# A minibinder for a Bacillaceae SHSP domain-containing protein

The target is an SHSP domain-containing protein from Bacillaceae.

Target sequence: MDDFFTHSPLKNIVKQMDEFFTNALQENTLSIETTETDNEFLIFCKLPGVKKDQITIETFDKYVTITVKHEEISEMKKDHHLLNKSISYKHASRTIPVPPYVKTHQLKANYQDGLLKIIIPKKQRRKYEIEG

Starting binder: RNLAKEFEPIERMMLKHLKPYITKKEYKQLKKDAKRQREVLAIYENPNSSKQEKQDAANEATDLKPKFMRLLHRAIEKENQ

The two are predicted to dock like this:
């Protein structure tokens, strides 16, 4: 999405930050797809094996941040005997810009079958009659 | 690839452009967090780091990012006022 204010160094830093971490920490990033309908901006994130309580969604200005804290369990066994069990946590995060014409504060989210769906309604448009 | 070095230009831009919008205490903390970010990125890319050390570094790098984003978003909101 293009920067609405064109010469905002702060907005450019936000974009560079997200792009840097998405590229640098690919194992700790999220697969995000966006689309629009006539009335809504939609964000989809596939999170197989993630429980709803491991997902956090935050909004600020025209940005949405998704954070996931996924628990990984690793077991080492020999001859049907548990030798070692370890628990590790994998964190993933993405910040996504949203269009200025959406009502970010009215965001709704649902999570089913490993798919997070975020729905942000668009602002209503007024049509004006041209006289002549 | 040197991720800590690649982060440095972003850090410089943050320190420069956030300064008018945050307190002196927040600026000091931002410098500490940015330094820590470079350190954990170095651990993450170090081939001698263990699997657990790399995962811990990646988690910490991921957790530091929202701290920067919150300051940036708050500054953007103030800029728009």
């Amino acid at each position: 999405m293009d920067d609405f204010f064109t010469h905002s160094p702060l907005k450019n830093i936000v974009k560079q930050m997200d792009e840097f971490f998405t590229n640098a920490l690919q194992e700790n990033t999220l697969s995000i797809e966006t689309t629009e309908t006539d009335n809504e901006f939609l964000i989809f994130c596939k999170l197989p094996g993630v429980k709803k309580d491991q997902i956090t969604i935050e909004t600020f200005d025209k940005y949405v941040t998704i954070t996931v804290k996924h628990e990984e369990i690793s077991e080492m066994k020999k001859d049907h005997h548990l030798l070692n069990k370890s628990i590790s946590y994998k964190h993933a995060s993405r910040t996504i810009p949203v269009p200025p014409y959406v009502k970010t504060h009215q965001l709704k989210a649902n999570y089913q079958d490993g798919l997070l769906k975020i729905i942000i309604p668009k602002k209503q448009r007024r049509k004006y009659e041209i006289e002549g | 690839r040197n991720l800590a070095k690649e982060f440095e230009p972003i850090e410089r831009m943050m320190l420069k452009h956030l300064k008018p919008y945050i307190t002196k205490k927040e600026y000091k903390q931002l410098k500490k967090d940015a330094k820590r970010q470079r350190e954990v990125l170095a651990i993450y890319e170090n081939p001698n780091s263990s699997k657990q050390e790399k995962q811990d570094a990646a988690n910490e790098a991921t957790d530091l990012k929202p701290k920067f984003m919150r300051l940036l978003h708050r500054a953007i909101e103030k800029e728009n006022q």

Every structure and binding outcome here comes from computational prediction, not from measurement.

## The target's helical face

Binder F7 rests against target M17, F20 and F21. What happens when F7M trades its ring for a flexible chain?

Result: Predicted affinity holds steady, and the starting design remains the incumbent, the best so far. M7 reaches the same residues, suggesting that a ring is optional here.

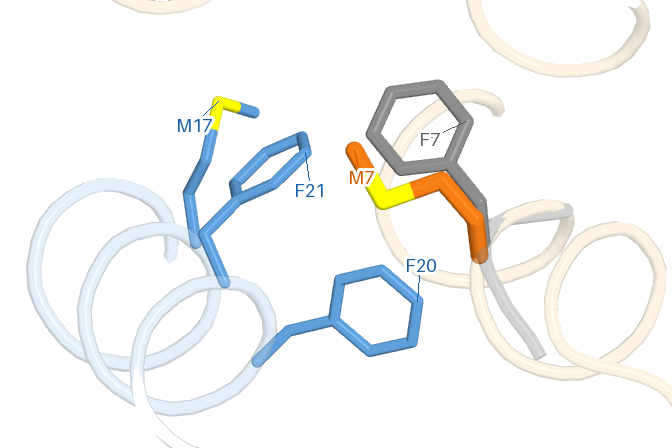
F7M beside target M17, F20 and F21, with the old side chain gray, the new one orange and target residues blue. Here and below, any dashes link polar atoms that lie close in one sampled model; a bond that most other predictions lack is treated as absent in the text.

Binder L3 touches target F20 and A24, while binder M69 touches target V14, M17 and D18. What do L3N and M69K do together?

Result: Predicted affinity falls, and both are dropped. N3 keeps its neighbors, K69 forms a salt bridge with target D18, and the binder shifts. The charge pair may not repay the lost nonpolar packing, though L3N could share the blame.

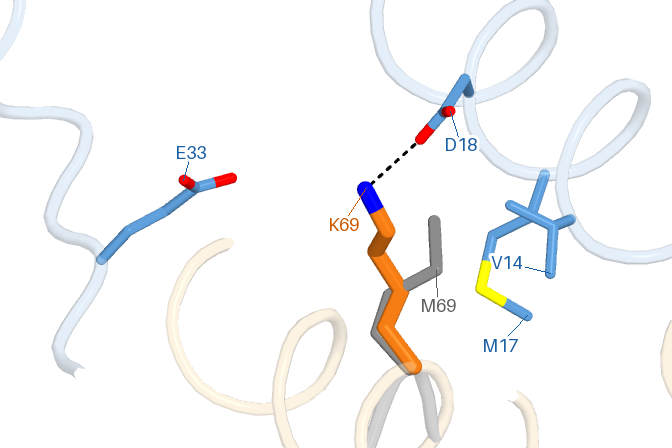
M69K near target V14, M17 and D18, with the old binder laid onto the new pose.

## Along the target's helices and strands

Binder Q37 lies against target F21. Binder N59 hydrogen-bonds to target N28 and the backbone of Y89 and H91. How does a candidate with Q37R and N59D fare?

Result: It is expected to be a weaker binder and is set aside. R37 only grazes target F21, and D59 keeps the N28 bond but loses those to the backbone. Aspartate lacks asparagine's hydrogen-bond donor, which may contribute.

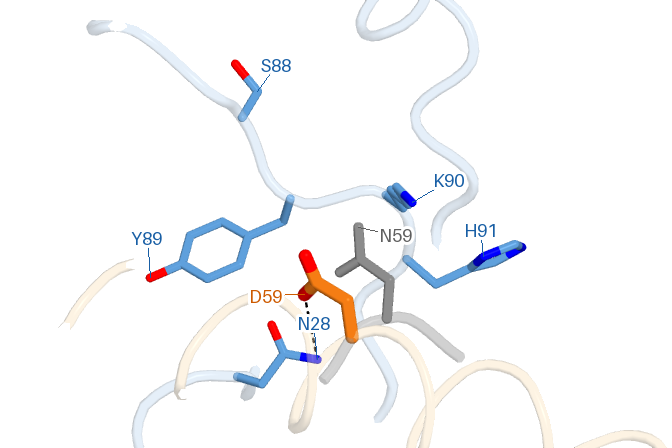
N59D among target N28, Y89, K90 and H91.

Binder R1 hydrogen-bonds to target N23. Does R1K make a difference?

Result: Predicted affinity is about the same, so R1 stays. K1 finds no lasting partner, implying that this terminal bond matters little.

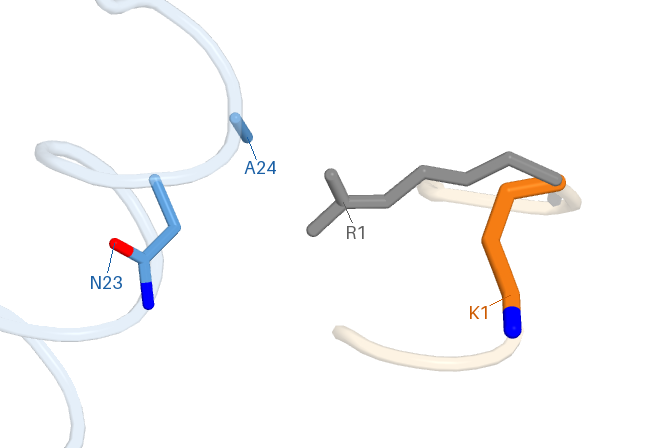
R1K near target N23 and A24.

Binder A61 brushes target F21 and L25, and binder N80 just reaches target D61. What follows from A61Y with N80Q?

Result: Predicted affinity decreases, and the incumbent stands. Y61 settles against target F21 and L25, and Q80 skims target K11, but binder N59 loses its bond to target Y89. Accommodating the ring may disturb the neighboring strand contacts.

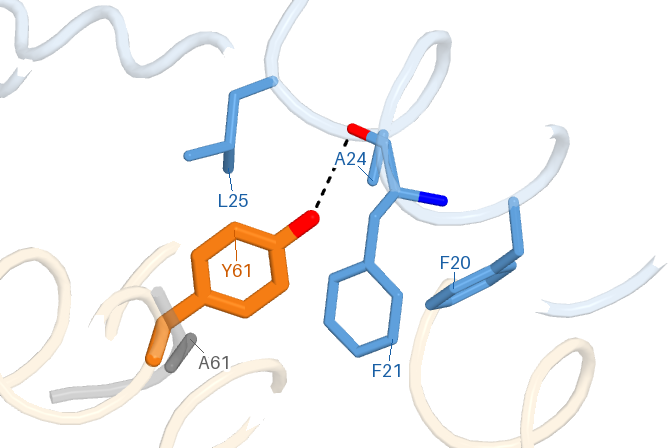
A61Y beside target F21 and L25, with the old binder laid onto the new pose.

Binder I10 meets target Q16, M17 and F20, and binder I76 meets target L10 and K11. What about I10M with I76V?

Result: Predicted affinity is essentially unchanged, and neither is kept. Both retain their partners, so these sites seem to tolerate some variety in nonpolar shape.

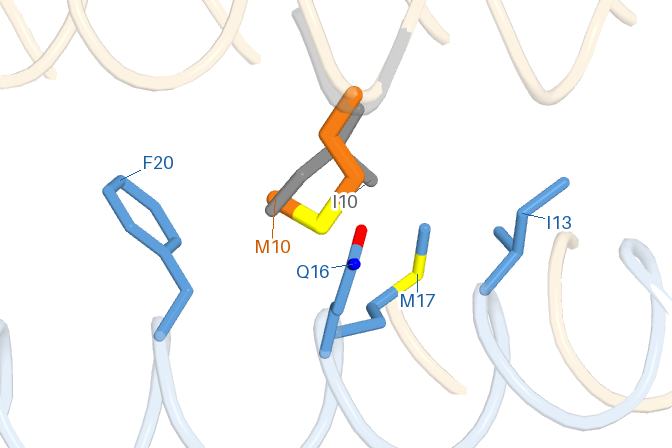
I10M against target I13, Q16, M17 and F20.

Binder L18 leans on target L10, and binder N59 bonds to target N28, Y89 and H91. What if L18Q accompanies N59D?

Result: Predicted affinity falls sharply, and the candidate is discarded. It cannot be placed reliably on the target, so contacts offer no explanation. N59D has now appeared in two setbacks, though never alone.

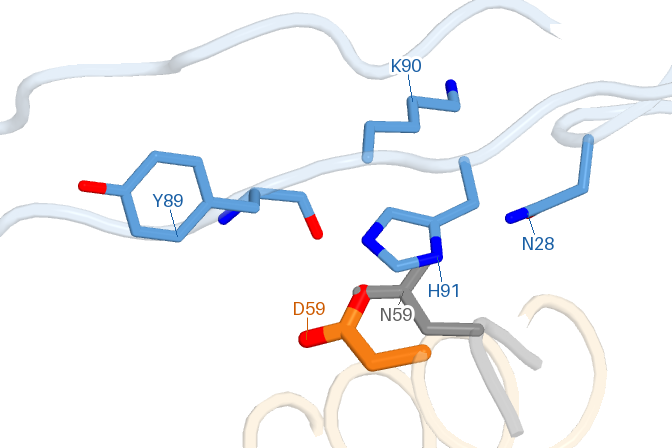
N59D near target N28, Y89, K90 and H91, with the variant laid onto the earlier design's pose.

Binder L18 and A75 both touch target L10. How does that patch respond to L18Y and A75G?

Result: Predicted affinity stays level, leaving the incumbent in place. Y18 has no persistent contact and G75 hardly reaches target L10, so those contacts appear dispensable.

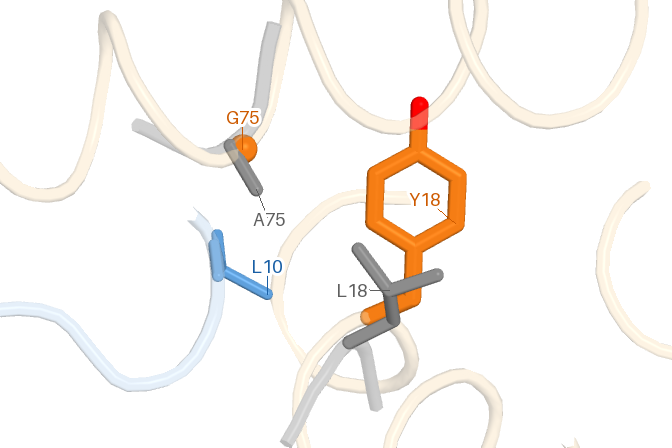
L18Y and A75G around target L10.

## Binder helices 2 and 3

Binder Y44 rests on target L25, binder I76 contacts target L10 and K11, and binder N80 grazes target D61. Where do Y44Q, I76Q and N80V lead?

Result: Predicted affinity rises, and this candidate becomes the incumbent. Q44 only brushes target L25, Q76 keeps the same partners, and V80 has no stable one. Elsewhere, binder L3 and L41 reach target L25, and binder T62 gains a backbone hydrogen bond to target S93. The benefit may be indirect, and no single substitution can claim it.

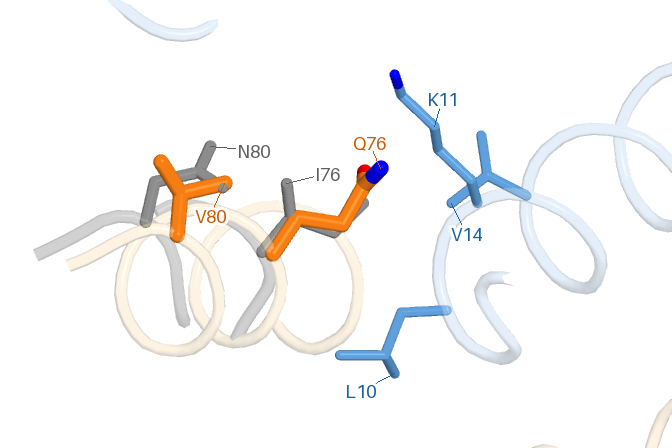
I76Q and N80V with target L10, K11 and V14, the old binder laid onto the new pose.

Binder P66 sits within helix 3, against target T65. What does P66V do?

Result: Predicted affinity increases, and V66 is carried forward. It makes only glancing contact with target T67 and S93, while binder F7, Q37 and L41 pick up target F21. Proline lacks the backbone NH that a helix uses for hydrogen bonding, so replacing it plausibly lets the binder sit better.

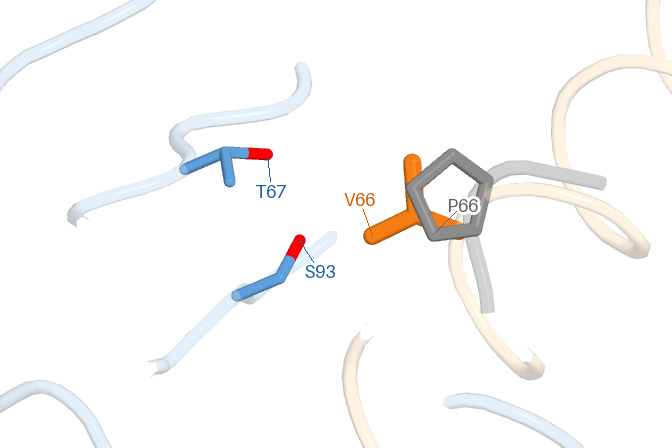
P66V near target T67 and S93, with the old binder laid onto the new pose.

Binder T62 now bonds to the backbone of target H91. Binder K65 bonds to that of target S93 and lies along M17 and F21, while binder M69 covers target V14, M17 and D18. What comes of T62Y, K65Y and M69W?

Result: This candidate is expected to be a much weaker binder and is rejected. In a shifted pose, Y62 meets target L25 and R94, Y65 and W69 bond to target D18, and W69 reaches target P97 through P99. Both backbone bonds vanish, perhaps because the rings together are too bulky for the earlier fit.

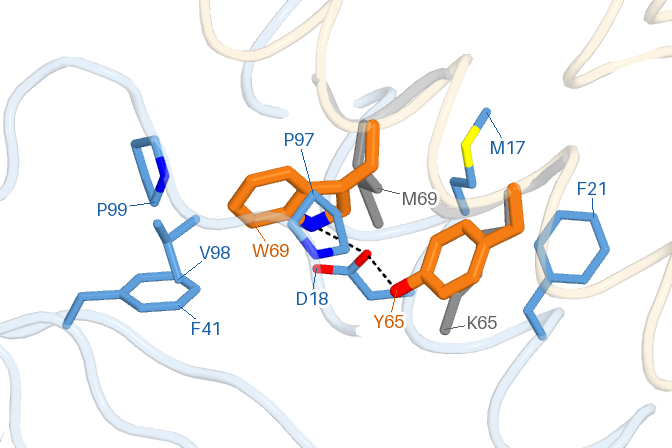
M69W and K65Y with target M17, D18, F21 and P97 through P99, the old binder laid onto the new pose.

Binder L41 touches target F20 and F21, binder D63 bonds to target H91, and binder K65 spans target M17, F21 and S93. How do L41F, D63E and K65M play out?

Result: Predicted affinity decreases steeply, and none is kept. The binder moves: F41 retains only target F20, E63 bonds to the backbone of target S93, and M65 lies against target F20 and F21. Methionine cannot replace lysine's hydrogen-bonding tip, one possible cause.

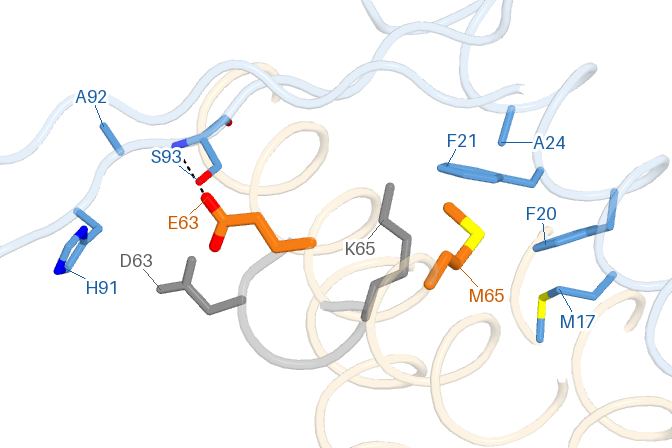
K65M and D63E among target F20, F21, H91 and S93.

Binder N59 still bonds to target N28, Y89 and H91, and binder A61 now touches target L25. What is the effect of N59W with A61I?

Result: Predicted affinity falls a long way, so the incumbent holds. W59 spreads over target H70, K90, H91 and A92, and I61 contacts target F21 and L25. The added packing probably cannot replace asparagine's hydrogen bonds.

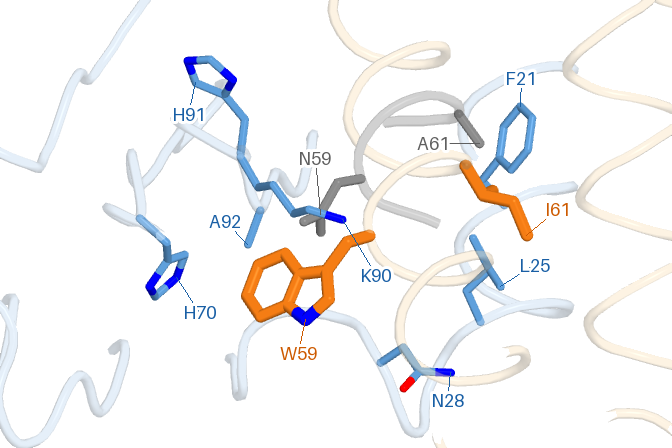
N59W and A61I with target F21, L25, N28, H70, K90 and H91.

## Around target F60 and K90

Binder R70 forms a salt bridge with target E58. What does R70Y bring?

Result: A large decrease in predicted affinity means R70 stays. Y70 gives up the bridge to lie against target F60 and Y63, and distant contacts with target F21, L25 and N28 disappear. Either the lost charge or a rearrangement around the ring could be responsible.

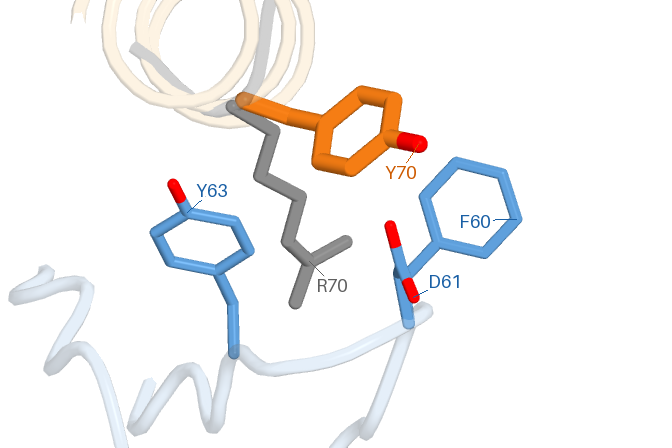
R70Y near target F60, D61 and Y63, with the old binder laid onto the new pose.

Binder H73 contacts target V14, F60 and Y63, while binder Q76 touches target L10. What happens with H73A and Q76I?

Result: The candidate is expected to be a stronger binder and takes over as incumbent. A73 touches target F60, the restored I76 reaches target L10, K11, F60 and D61, and binder E77 bonds to the backbone of target D61. The starting I76 lacked that reach, so a smaller residue at 73 may let the helix approach more closely, though neither substitution is tested alone.

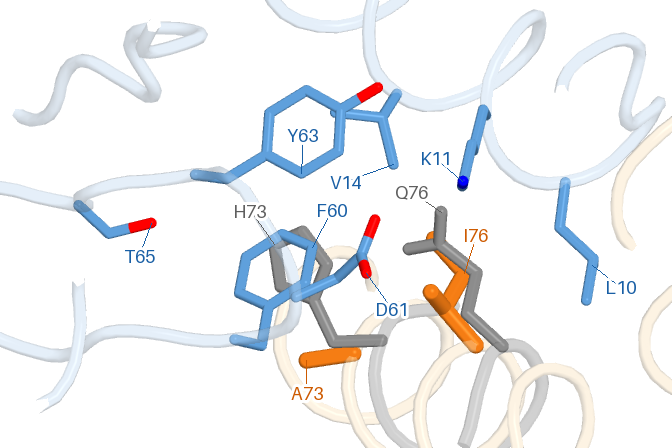
Q76I and H73A among target L10, K11, V14, F60 and D61.

Binder Q55 bonds to target N28 and touches K90, and binder R70 pairs with target E58. How do Q55D and R70K compare?

Result: Predicted affinity hardly moves, and neither is adopted. D55 forms a salt bridge with target K90, while K70 scarcely reaches target E58. The changes may cancel, or the E58 bridge may be worth little.

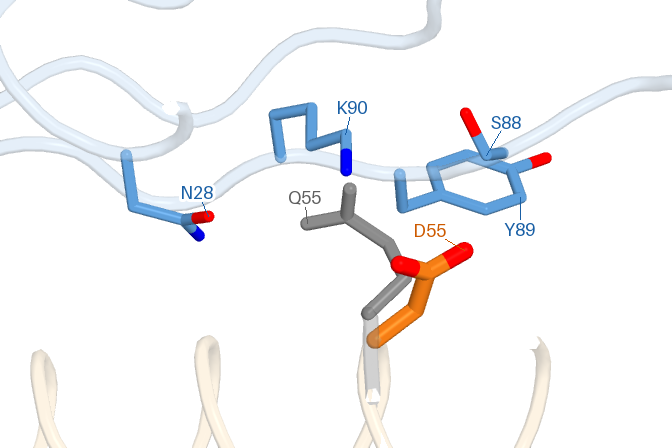
Q55D near target N28, Y89 and K90.

Binder E77 lies against target F60 and bonds to the backbone of target D61. Does shortening it with E77D matter?

Result: Predicted affinity is comparable, and E77 is retained. D77 makes only faint contact with either residue, suggesting that the bond contributes little.

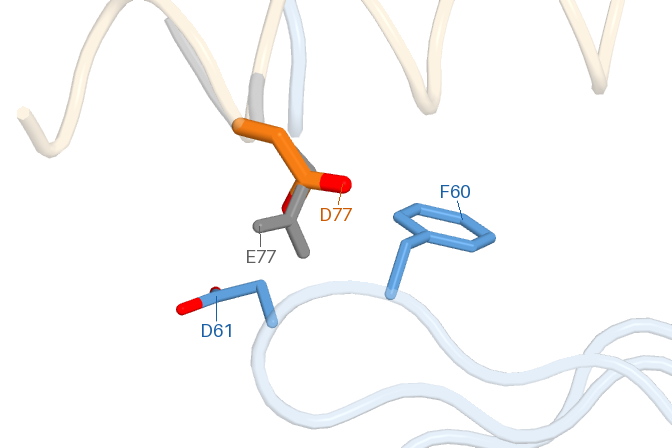
E77D beside target F60 and D61.

## The whole interface

The best design carries Y44Q, P66V, H73A and N80V, with binder position 76 back to isoleucine. Its predicted affinity is far above that of the starting design.

Final binder: RNLAKEFEPIERMMLKHLKPYITKKEYKQLKKDAKRQREVLAIQENPNSSKQEKQDAANEATDLKVKFMRLLARAIEKEVQ

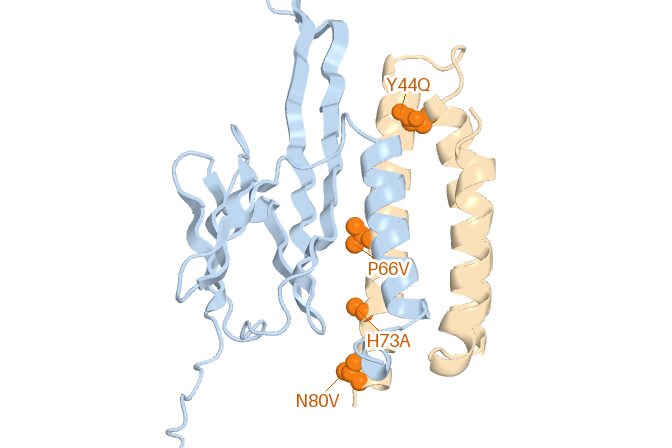
The final complex, with the target pale blue, the binder pale orange and side chains that differ from the start as orange spheres.

The predictions favor nonpolar cover for the target's helical face, from L10 to F21, supplied by binder L3, F7, I10, L41, M69, L72 and I76. Methionine at 7 or 10 and valine at 76 are tolerated. Toward target N28 and the strand from Y89 to S93, they favor hydrogen-bonding side chains: binder N59, T62, D63 and K65.

Binder helix 3 does best with valine over proline at 66, a positive side chain at 70, and a small residue at 73 paired with isoleucine at 76. The predictions argue against tyrosine at 70 and, on the evidence of combined substitutions only, against aspartate at 59, lysine at 69, and aromatic bulk at 59, 61, 62, 65 or 69.